The target is the putative DNA-binding protein YizB from Actinomycetes.

Target sequence: MDSDRRGQWLRGVLDICVLALLSKGESYGYQLAQALDAAGVGPIQGGTLYPVLLRLQKTGLVTAQWREGNAGPARKYYRLTDDGHAALRAGGSAWLTFVQPVNDIVTKGVTR

Starting antibody Fv, numbered sequentially along each chain: VH: QITLKESGPTLVKPTQTLTLTCTFSGFSADDDDVIVSWIRQPPGKALEWLASIYGNDKKYYNPSLKSRLTVTKDTSKNQVVLTMTNMDPVDTATYYCARREYYGFQYWGQGTLVTVSS VL: DIQMTQSPSSLSTSVGDRVTITCRASQDIDHNLAWYQQKPGKAPKLLIYDADFLQSGVASRFSGSGSGTDFTFTISSLQPEDVATYFCQQSYRMPYTFGQGTKLEIK

This is the structural model for those sequences.
């Protein structure tokens, strides 16, 4: 029940969350999942996160590259493209504008 | 759809050189997010990683076999080729080509059994 | 090279039972471990990567856990189609190495 609710919410916003995390620098899937969990959005399953990463790559918002580590394992790194930065700015701003009245309505209902 | 298929001889004599070809579709061998690998499995034994080739043409080999292995790619034909010299009966195995998507091997060919005997 | 040791080497149990297979690495590999299923005459099928990430399209009865050197693979409720050999693979450092496998059968 509660996991289904979180899953439904994530389908609408996970793209923007991933773009925002990548705006801080390149990252790989496991690291992104850990960052989402630490932020209170997770835990995120690989079966949820990797389809998002693939979609962002196919639409040109991120690029992916395998890198061999000197002291650690090879990782597939994702990086925001210029279109990805633009999508974050537009989509992130639209989300932040949309969520404010939703939060106001919900807050009134929960607190009276 | 991503597919891979191995082709080459199924019988090789000791000391001969084995050449196996992996023909694939659904991706380019030059894509930065592509790694194609060769992995073998002797009958009844564990899998053994042999070699990997990256989209940027970096190549990595199992150190125990490095002197005997060469991996190359032909992007125009969608092929990766493994050459293994000085074959011995202990090299009898099913040889697979595989692609890493993430941190395991997600896509495998069907495999080809190579028997090394007189 | 990193040695991967599985236990048990074979296991026979009943449909509906919980199955547990362990894998031990000869050195710390953090979470860089994959689990595969292989049926006779077929290529391996990836089930789990990064110790506990379920591969897309894999049934939720399969799970993995662990980090460092000790890893566990679990089938929560064994199904008839789960008869296969299961093995682990470290993806931490080349050469990538595989466990010897656990043959799973139904009584």
């Amino acid at each position: 029940m509660d996991s289904d609710r979180r899953g439904q919410w994530l389908r609408g916003v996970l793209d923007i969350c991933v773009l925002a995390l990548l705006s801080k620098g390149e990252s790989y899937g496991y690291q992104l999942a850990q960052a989402l969990d630490a932020a209170g959005v997770g835990p995120i399953q690989g079966g949820t996160l990797y389809p998002v990463l693939l979609r962002l790559q196919k639409t040109g918002l991120v690029t992916a590259q395998w890198r061999e580590g000197n002291a650690g394992p090879a990782r597939k790194y994702y990086r925001l493209t210029d279109d990805g930065h633009a999508a974050l700015r537009a989509g992130g701003s639209a989300w932040l504008t949309f969520v404010q009245p939703v939060n106001d309505i919900v807050t009134k209902g929960v607190t009276r | 759809q991503i597919t891979l298929k191995e082709s080459g001889p199924t019988l090789v004599k000791p000391t001969q050189t084995l050449t196996l070809t992996c023909t694939f579709s659904g991706f380019s061998a030059d894509d930065d997010d592509v790694i194609v690998s060769w992995i073998r499995q002797p009958p009844g034994k564990a899998l053994e990683w042999l070699a990997s080739i990256y989209g940027n043409d970096k190549k990595y080999y199992n150190p125990s076999l490095k002197s005997r292995l060469t991996v190359t790619k032909d992007t125009s034909k969608n092929q990766v080729v493994l050459t293994m010299t000085n074959m011995d009966p202990v090299d009898t195995a099913t040889y697979y080509c595989a692609r890493r998507e993430y941190y395991g091997f997600q896509y495998w060919g069907q495999g080809t059994l190579v028997t090394v005997s007189s | 090279d990193i040695q991967m040791t599985q236990s048990p080497s074979s296991l026979s149990t009943s449909v509906g039972d919980r199955v547990t297979i362990t894998c031990r690495a000869s050195q710390d590999i953090d979470h860089n471990l994959a689990w595969y299923q292989q049926k006779p005459g077929k290529a391996p099928k990836l089930l789990i990567y990064d110790a506990d990430f379920l591969q897309s399209g894999v049934a939720s009865r399969f799970s993995g856990s662990g980090s460092g050197t000790d890893f566990t693979f679990t089938i929560s409720s064994l199904q008839p189609e789960d008869v296969a050999t299961y093995f682990c693979q470290q993806s931490y450092r080349m050469p990538y190495t595989f466990g010897q496998g656990t043959k799973l059968e139904i009584k």

All structures and binding outcomes here are computed predictions, and none comes from an assay.

The first variant combines heavy D33Y with light F53G and is predicted to impair binding severely. In the starting design, heavy Asp33 in CDR-H1 hydrogen-bonds to target Gln57, rests against Ala64 and makes a backbone hydrogen bond to Trp66. Light Phe53 in CDR-L2 lies against target Tyr30, Gly46 and Tyr50. The variant cannot be placed reliably on the target. Crowding a polar site and removing an aromatic ring could each contribute, and their effects cannot be separated.

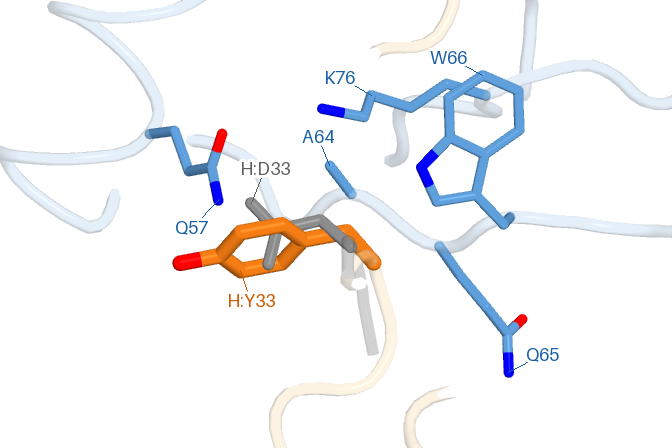
Heavy D33Y laid onto the earlier pose, with the old side chain gray, the new one orange, and target residues including Gln57, Ala64 and Trp66 blue. These views use one predicted model apiece and draw its polar contacts as dashes; only those that persist from model to model count as bonds in the text.

Heavy Y103Q, in CDR-H3, is far superior to the starting design by the score. The tyrosine presses against target Trp66 and Arg75 and hydrogen-bonds to the backbone of Lys76. Glutamine instead bonds to the backbone of target Ala74, while light Arg93 loses its bond to the backbone of target Ala71. The contacts alone do not explain so large a gain, though a slimmer, flexible side chain may fit this stretch more easily. The mutation is carried forward.

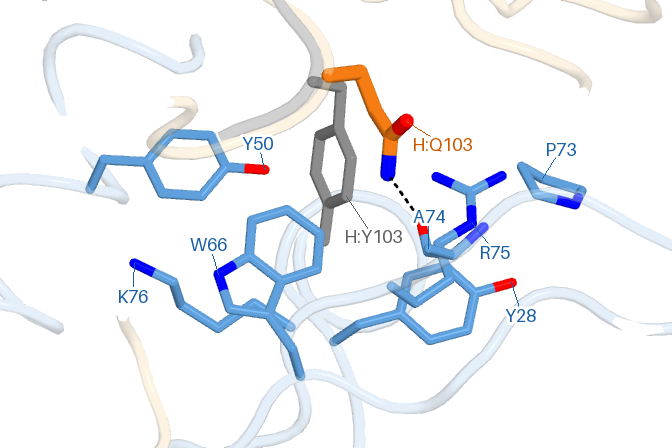
Heavy Y103Q among target residues including Trp66, Ala74, Arg75 and Lys76.

Light H31F, in CDR-L1, is predicted to impair binding relative to the best design so far. Histidine sits against target Tyr30 and hydrogen-bonds to Arg75. Phenylalanine touches both residues, but its ring has no nitrogen to accept a hydrogen bond. That loss probably outweighs a new bond between heavy Tyr54 and target Glu68, and histidine stays.

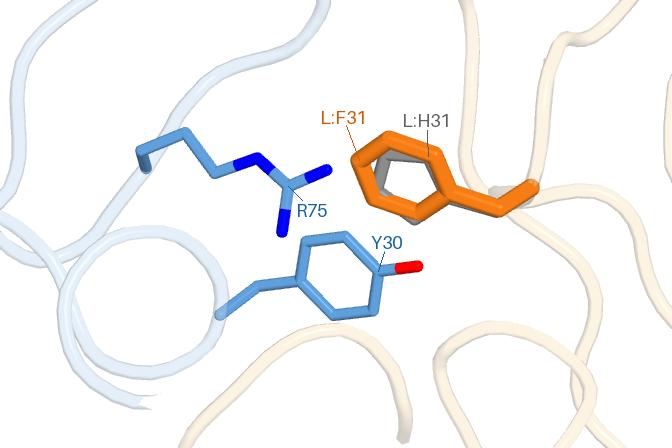
Light H31F beside target Tyr30 and Arg75.

Light S91Y, in CDR-L3, leaves predicted binding about the same and is not kept. Serine and tyrosine alike only graze target Pro73, so the added ring finds little to engage. Elsewhere, heavy Gln103 gains contact with target Trp66 and light Leu54 with target Gly46, while light Phe53 loses contact with target Tyr30.

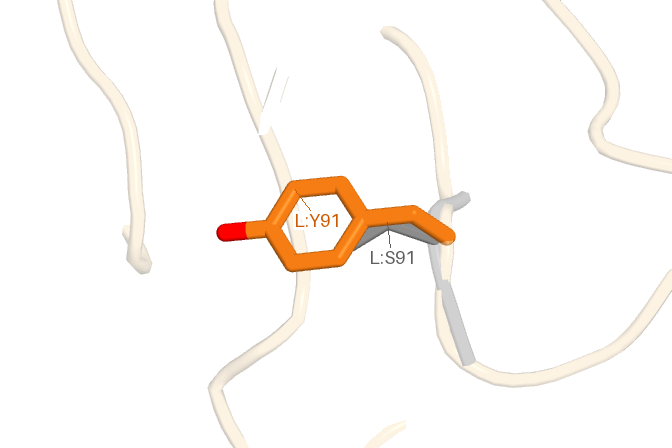
Light S91Y, with no target residue near enough to be drawn.

Heavy V34D together with heavy R100L is far inferior by the score. In the best design so far, Val34 in CDR-H1 only brushes target Trp66, while Arg100 in CDR-H3 lies against it. No dependable pose emerges for the variant. A charge in place of valine may disturb the hydrophobic packing that supports the loop, but neither mutation is tested alone. Both are discarded.

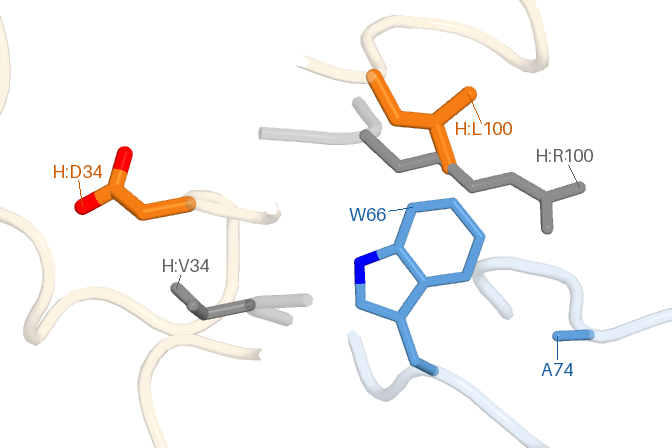
Heavy V34D and R100L with target Trp66 and Ala74.

With heavy K58Q, in CDR-H2, the score is essentially unchanged. Lysine forms a salt bridge with target Glu68, whereas glutamine makes no lasting contact. Heavy Tyr54, however, gains a hydrogen bond to that glutamate, and light Arg93 regains its bond to the backbone of target Ala71. These may offset the lost charge pair. Lysine is retained.

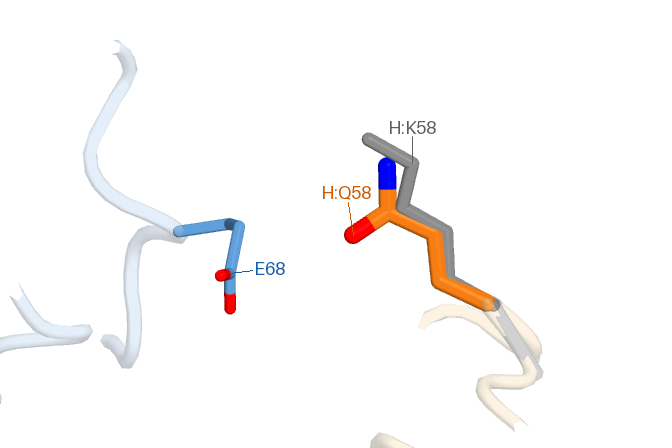
Heavy K58Q near target Glu68.

The CDR-L2 pair light D50M and F53Q is predicted to impair binding. Light position 50 touches target Tyr30 as either aspartate or methionine. Light Phe53 spans target Tyr30, Ala33, Gly46 and Tyr50, while glutamine offers only a hydrogen bond to the Gly46 backbone. Heavy Tyr54 again bonds to target Glu68. Lost aromatic packing is a plausible cause, although the methionine may share responsibility, and the pair is dropped.

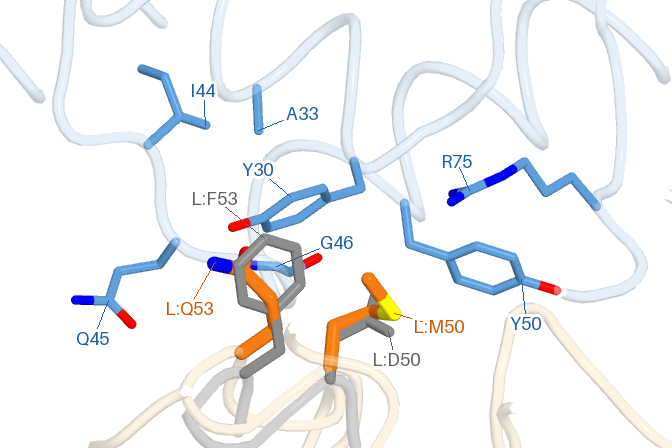
Light D50M and F53Q with target residues including Tyr30, Ala33, Gly46 and Tyr50.

Combining heavy I35A with heavy R100G gives a variant that is greatly inferior by the score. Ile35 in CDR-H1 and Arg100 in CDR-H3 both lean on target Trp66, and with both cut back the complex cannot be modelled with confidence. The tryptophan probably needs side-chain bulk around it, and glycine may also loosen CDR-H3. Neither mutation is kept.

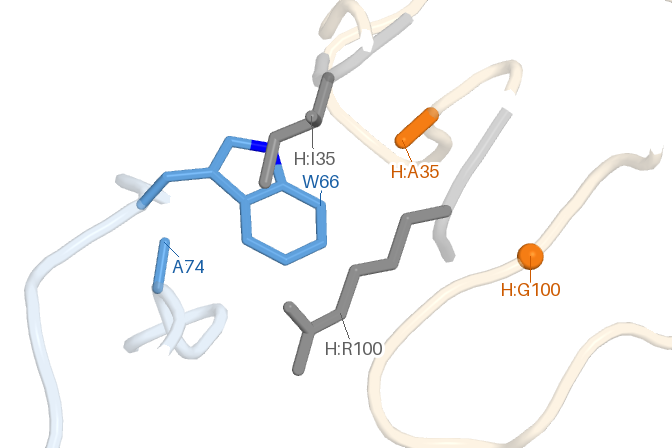
Heavy I35A and R100G with target Trp66 and Ala74.

Heavy Y60R, in CDR-H2, is predicted to improve binding. Tyrosine scarcely reaches target Glu68, whereas arginine forms a salt bridge with it. Heavy Tyr54 also settles against the glutamate and hydrogen-bonds to it. A long, positively charged side chain appears to suit this acidic site, and Y60R joins Y103Q in the best design so far.

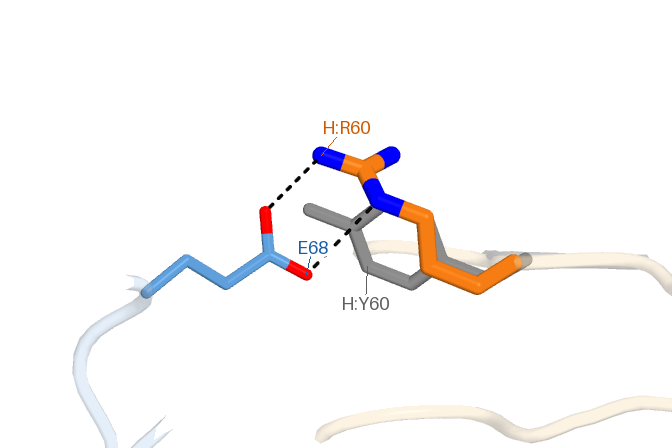
Heavy Y60R beside target Glu68.

Heavy Y102D with heavy Q103E scores about level with that design. Before the change, heavy Tyr102 rests on target Tyr50, and heavy Gln103 in this model only skims target Trp66 and Pro73 through Arg75. Both acidic replacements touch Tyr50, and the aspartate also meets target Lys76 and bonds to its backbone. Light Tyr49 gains contacts with target Gly46, but heavy Glu101 loses its backbone bond to Lys76 and light Phe53 leaves Tyr50. The exchanges seem to cancel, and the pair is not adopted.

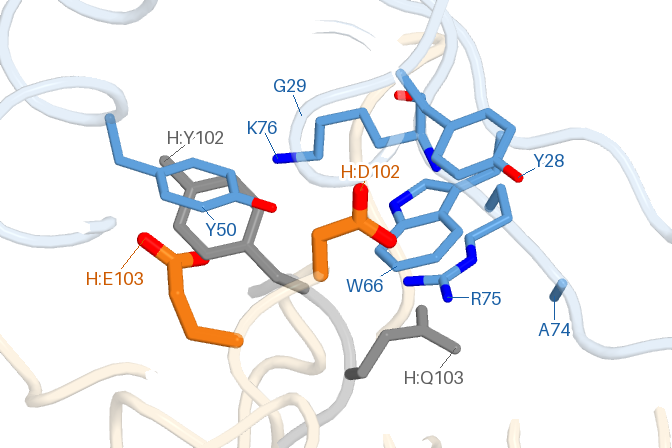
Heavy Y102D and Q103E with target residues including Tyr50, Trp66 and Lys76.

Light Y92M and Y96F, both in CDR-L3, together make no appreciable difference to predicted binding. Light Tyr92 covers target Gly72 and Pro73 and hydrogen-bonds to the Ala71 backbone, while methionine keeps only the proline contact. The faint contact of light position 96 with target Ala74 disappears, and light Asn32 no longer rests on Pro73. This target loop seems tolerant of lighter coverage. Both tyrosines remain.

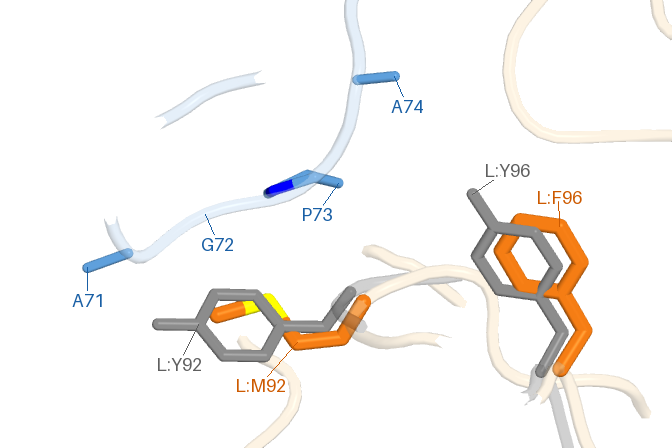
Light Y92M and Y96F along target Ala71, Gly72, Pro73 and Ala74.

Heavy Y54F, in CDR-H2, is roughly neutral by the score and is not carried forward. Phenylalanine preserves the packing against target Trp66 and Glu68 but lacks the hydroxyl that bonds to the glutamate. That bond apparently adds little, perhaps because the glutamate already has a charged partner in heavy Arg60.

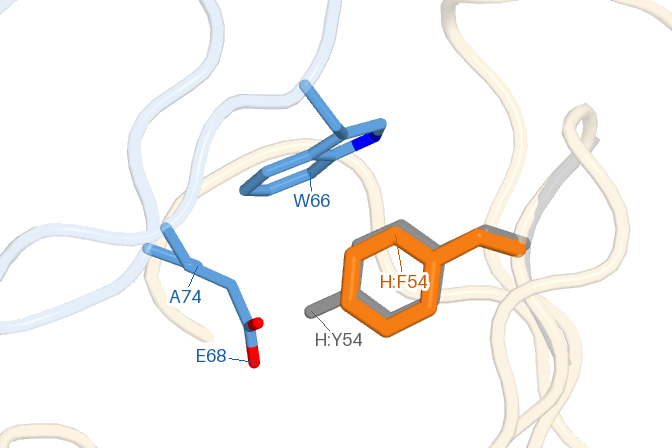
Heavy Y54F with target Trp66, Glu68 and Ala74.

Heavy E101F combined with light F53L is inferior by the score. Glu101 in CDR-H3 holds target Lys76 through a salt bridge and a backbone hydrogen bond, while phenylalanine finds no stable contact. At light position 53, leucine keeps target Gly46 but gives up Tyr30, Ala33 and Tyr50. Heavy Tyr102 gains contacts with target Tyr78, and light Tyr92 loses its bond to target Ala71. The missing charge pair, the reduced packing or both could account for the decline, and the variant is set aside.

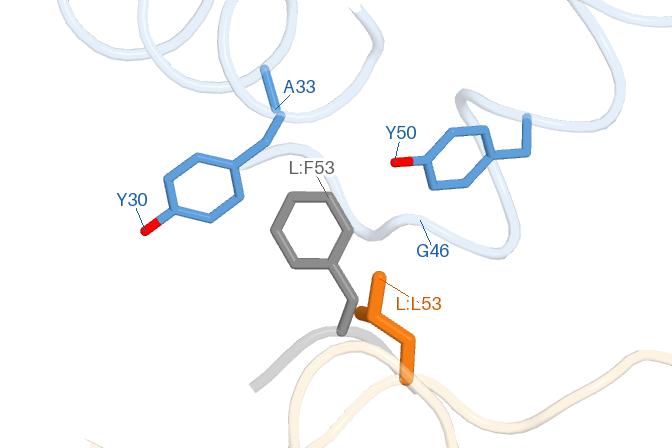
Light F53L with target Tyr30, Ala33, Gly46 and Tyr50.

Predicted binding holds about steady with light Y92L. Leucine touches target Gly72 but lacks the tyrosine's contact with Pro73 and its bond to the Ala71 backbone. Light Asn32 also parts from that proline. As with methionine here, the result suggests that neither ring nor hydroxyl is essential. With no gain from the change, tyrosine stays.

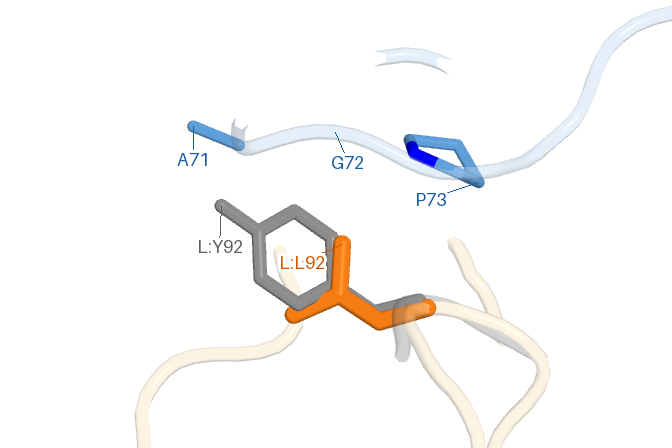
Light Y92L beside target Ala71, Gly72 and Pro73.

Heavy Y54F paired with heavy Y102F is comparable by the score to the best design so far. Heavy Phe54 again keeps its packing and loses the bond to target Glu68. Heavy Phe102 stays on target Tyr50 and reaches target Leu54, which heavy Glu101 now also touches, and light Asp50 gains a hydrogen bond to target Tyr50. Both hydroxyls appear dispensable, but the added contacts bring no clear benefit, so the pair is not kept.

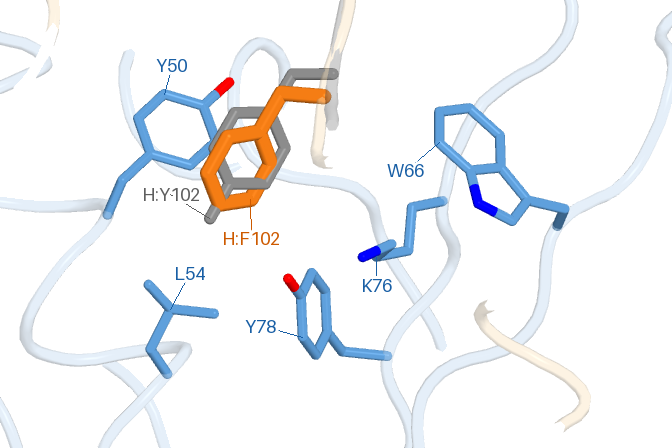
Heavy Y102F with target residues including Tyr50, Leu54 and Lys76.

Heavy I35M with heavy R100I is predicted to improve binding. Both positions lie against target Trp66 before and after the change, and heavy Asp33 gains a backbone hydrogen bond to target Lys76. Flexible methionine and branched isoleucine may fit the indole ring more closely, and removing a positive charge may help near the target's Arg75 and Lys76. The gain belongs to the pair, and both mutations are kept.

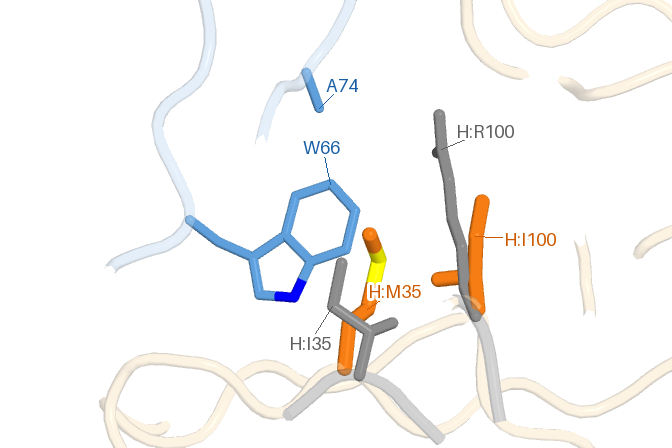
Heavy I35M and R100I with target Trp66 and Ala74.

The best design overall carries heavy I35M, Y60R, R100I and Y103Q with an unchanged light chain. It is far superior to the start by the score, and its interface is modelled with confidence.

Final sequence: VH: QITLKESGPTLVKPTQTLTLTCTFSGFSADDDDVMVSWIRQPPGKALEWLASIYGNDKKRYNPSLKSRLTVTKDTSKNQVVLTMTNMDPVDTATYYCARIEYQGFQYWGQGTLVTVSS VL: DIQMTQSPSSLSTSVGDRVTITCRASQDIDHNLAWYQQKPGKAPKLLIYDADFLQSGVASRFSGSGSGTDFTFTISSLQPEDVATYFCQQSYRMPYTFGQGTKLEIK

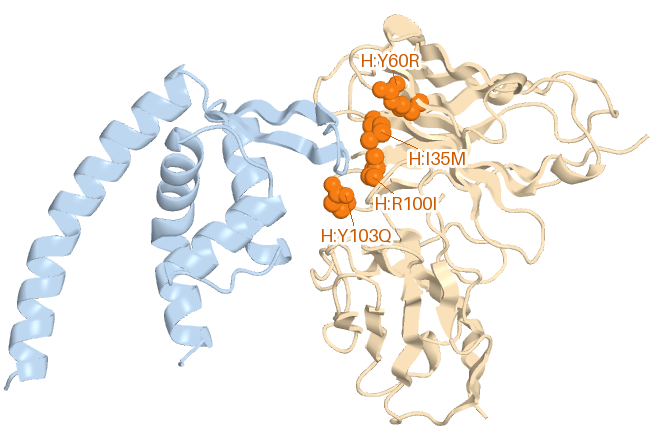
The whole final complex, with the target pale blue, the binder pale orange and the side chains that differ from the start as orange spheres.

The predictions favor a binder that surrounds target Trp66 with substantial nonpolar side chains, here methionine at heavy 35, isoleucine at heavy 100 and an aromatic ring at heavy 54. At heavy 103 they strongly prefer glutamine, which bonds to the target's Ala74 backbone, over tyrosine. They also favor complementary charges, with heavy Arg60 facing target Glu68 and probably heavy Glu101 facing target Lys76. On the light chain, His31 is preferred as a hydrogen-bond partner for target Arg75. Light Phe53 across target Tyr30 and Tyr50, and heavy Asp33 beside target Gln57, look worth preserving, although they are changed only in pairs.

Heavy 58 and 102 and light 91, 92 and 96 tolerate the replacements tried. The predictions disfavor shrinking heavy 35 and 100 together, combining aspartate at heavy 34 with leucine at heavy 100, placing phenylalanine at light 31, and every tested pair that removes the ring of light Phe53.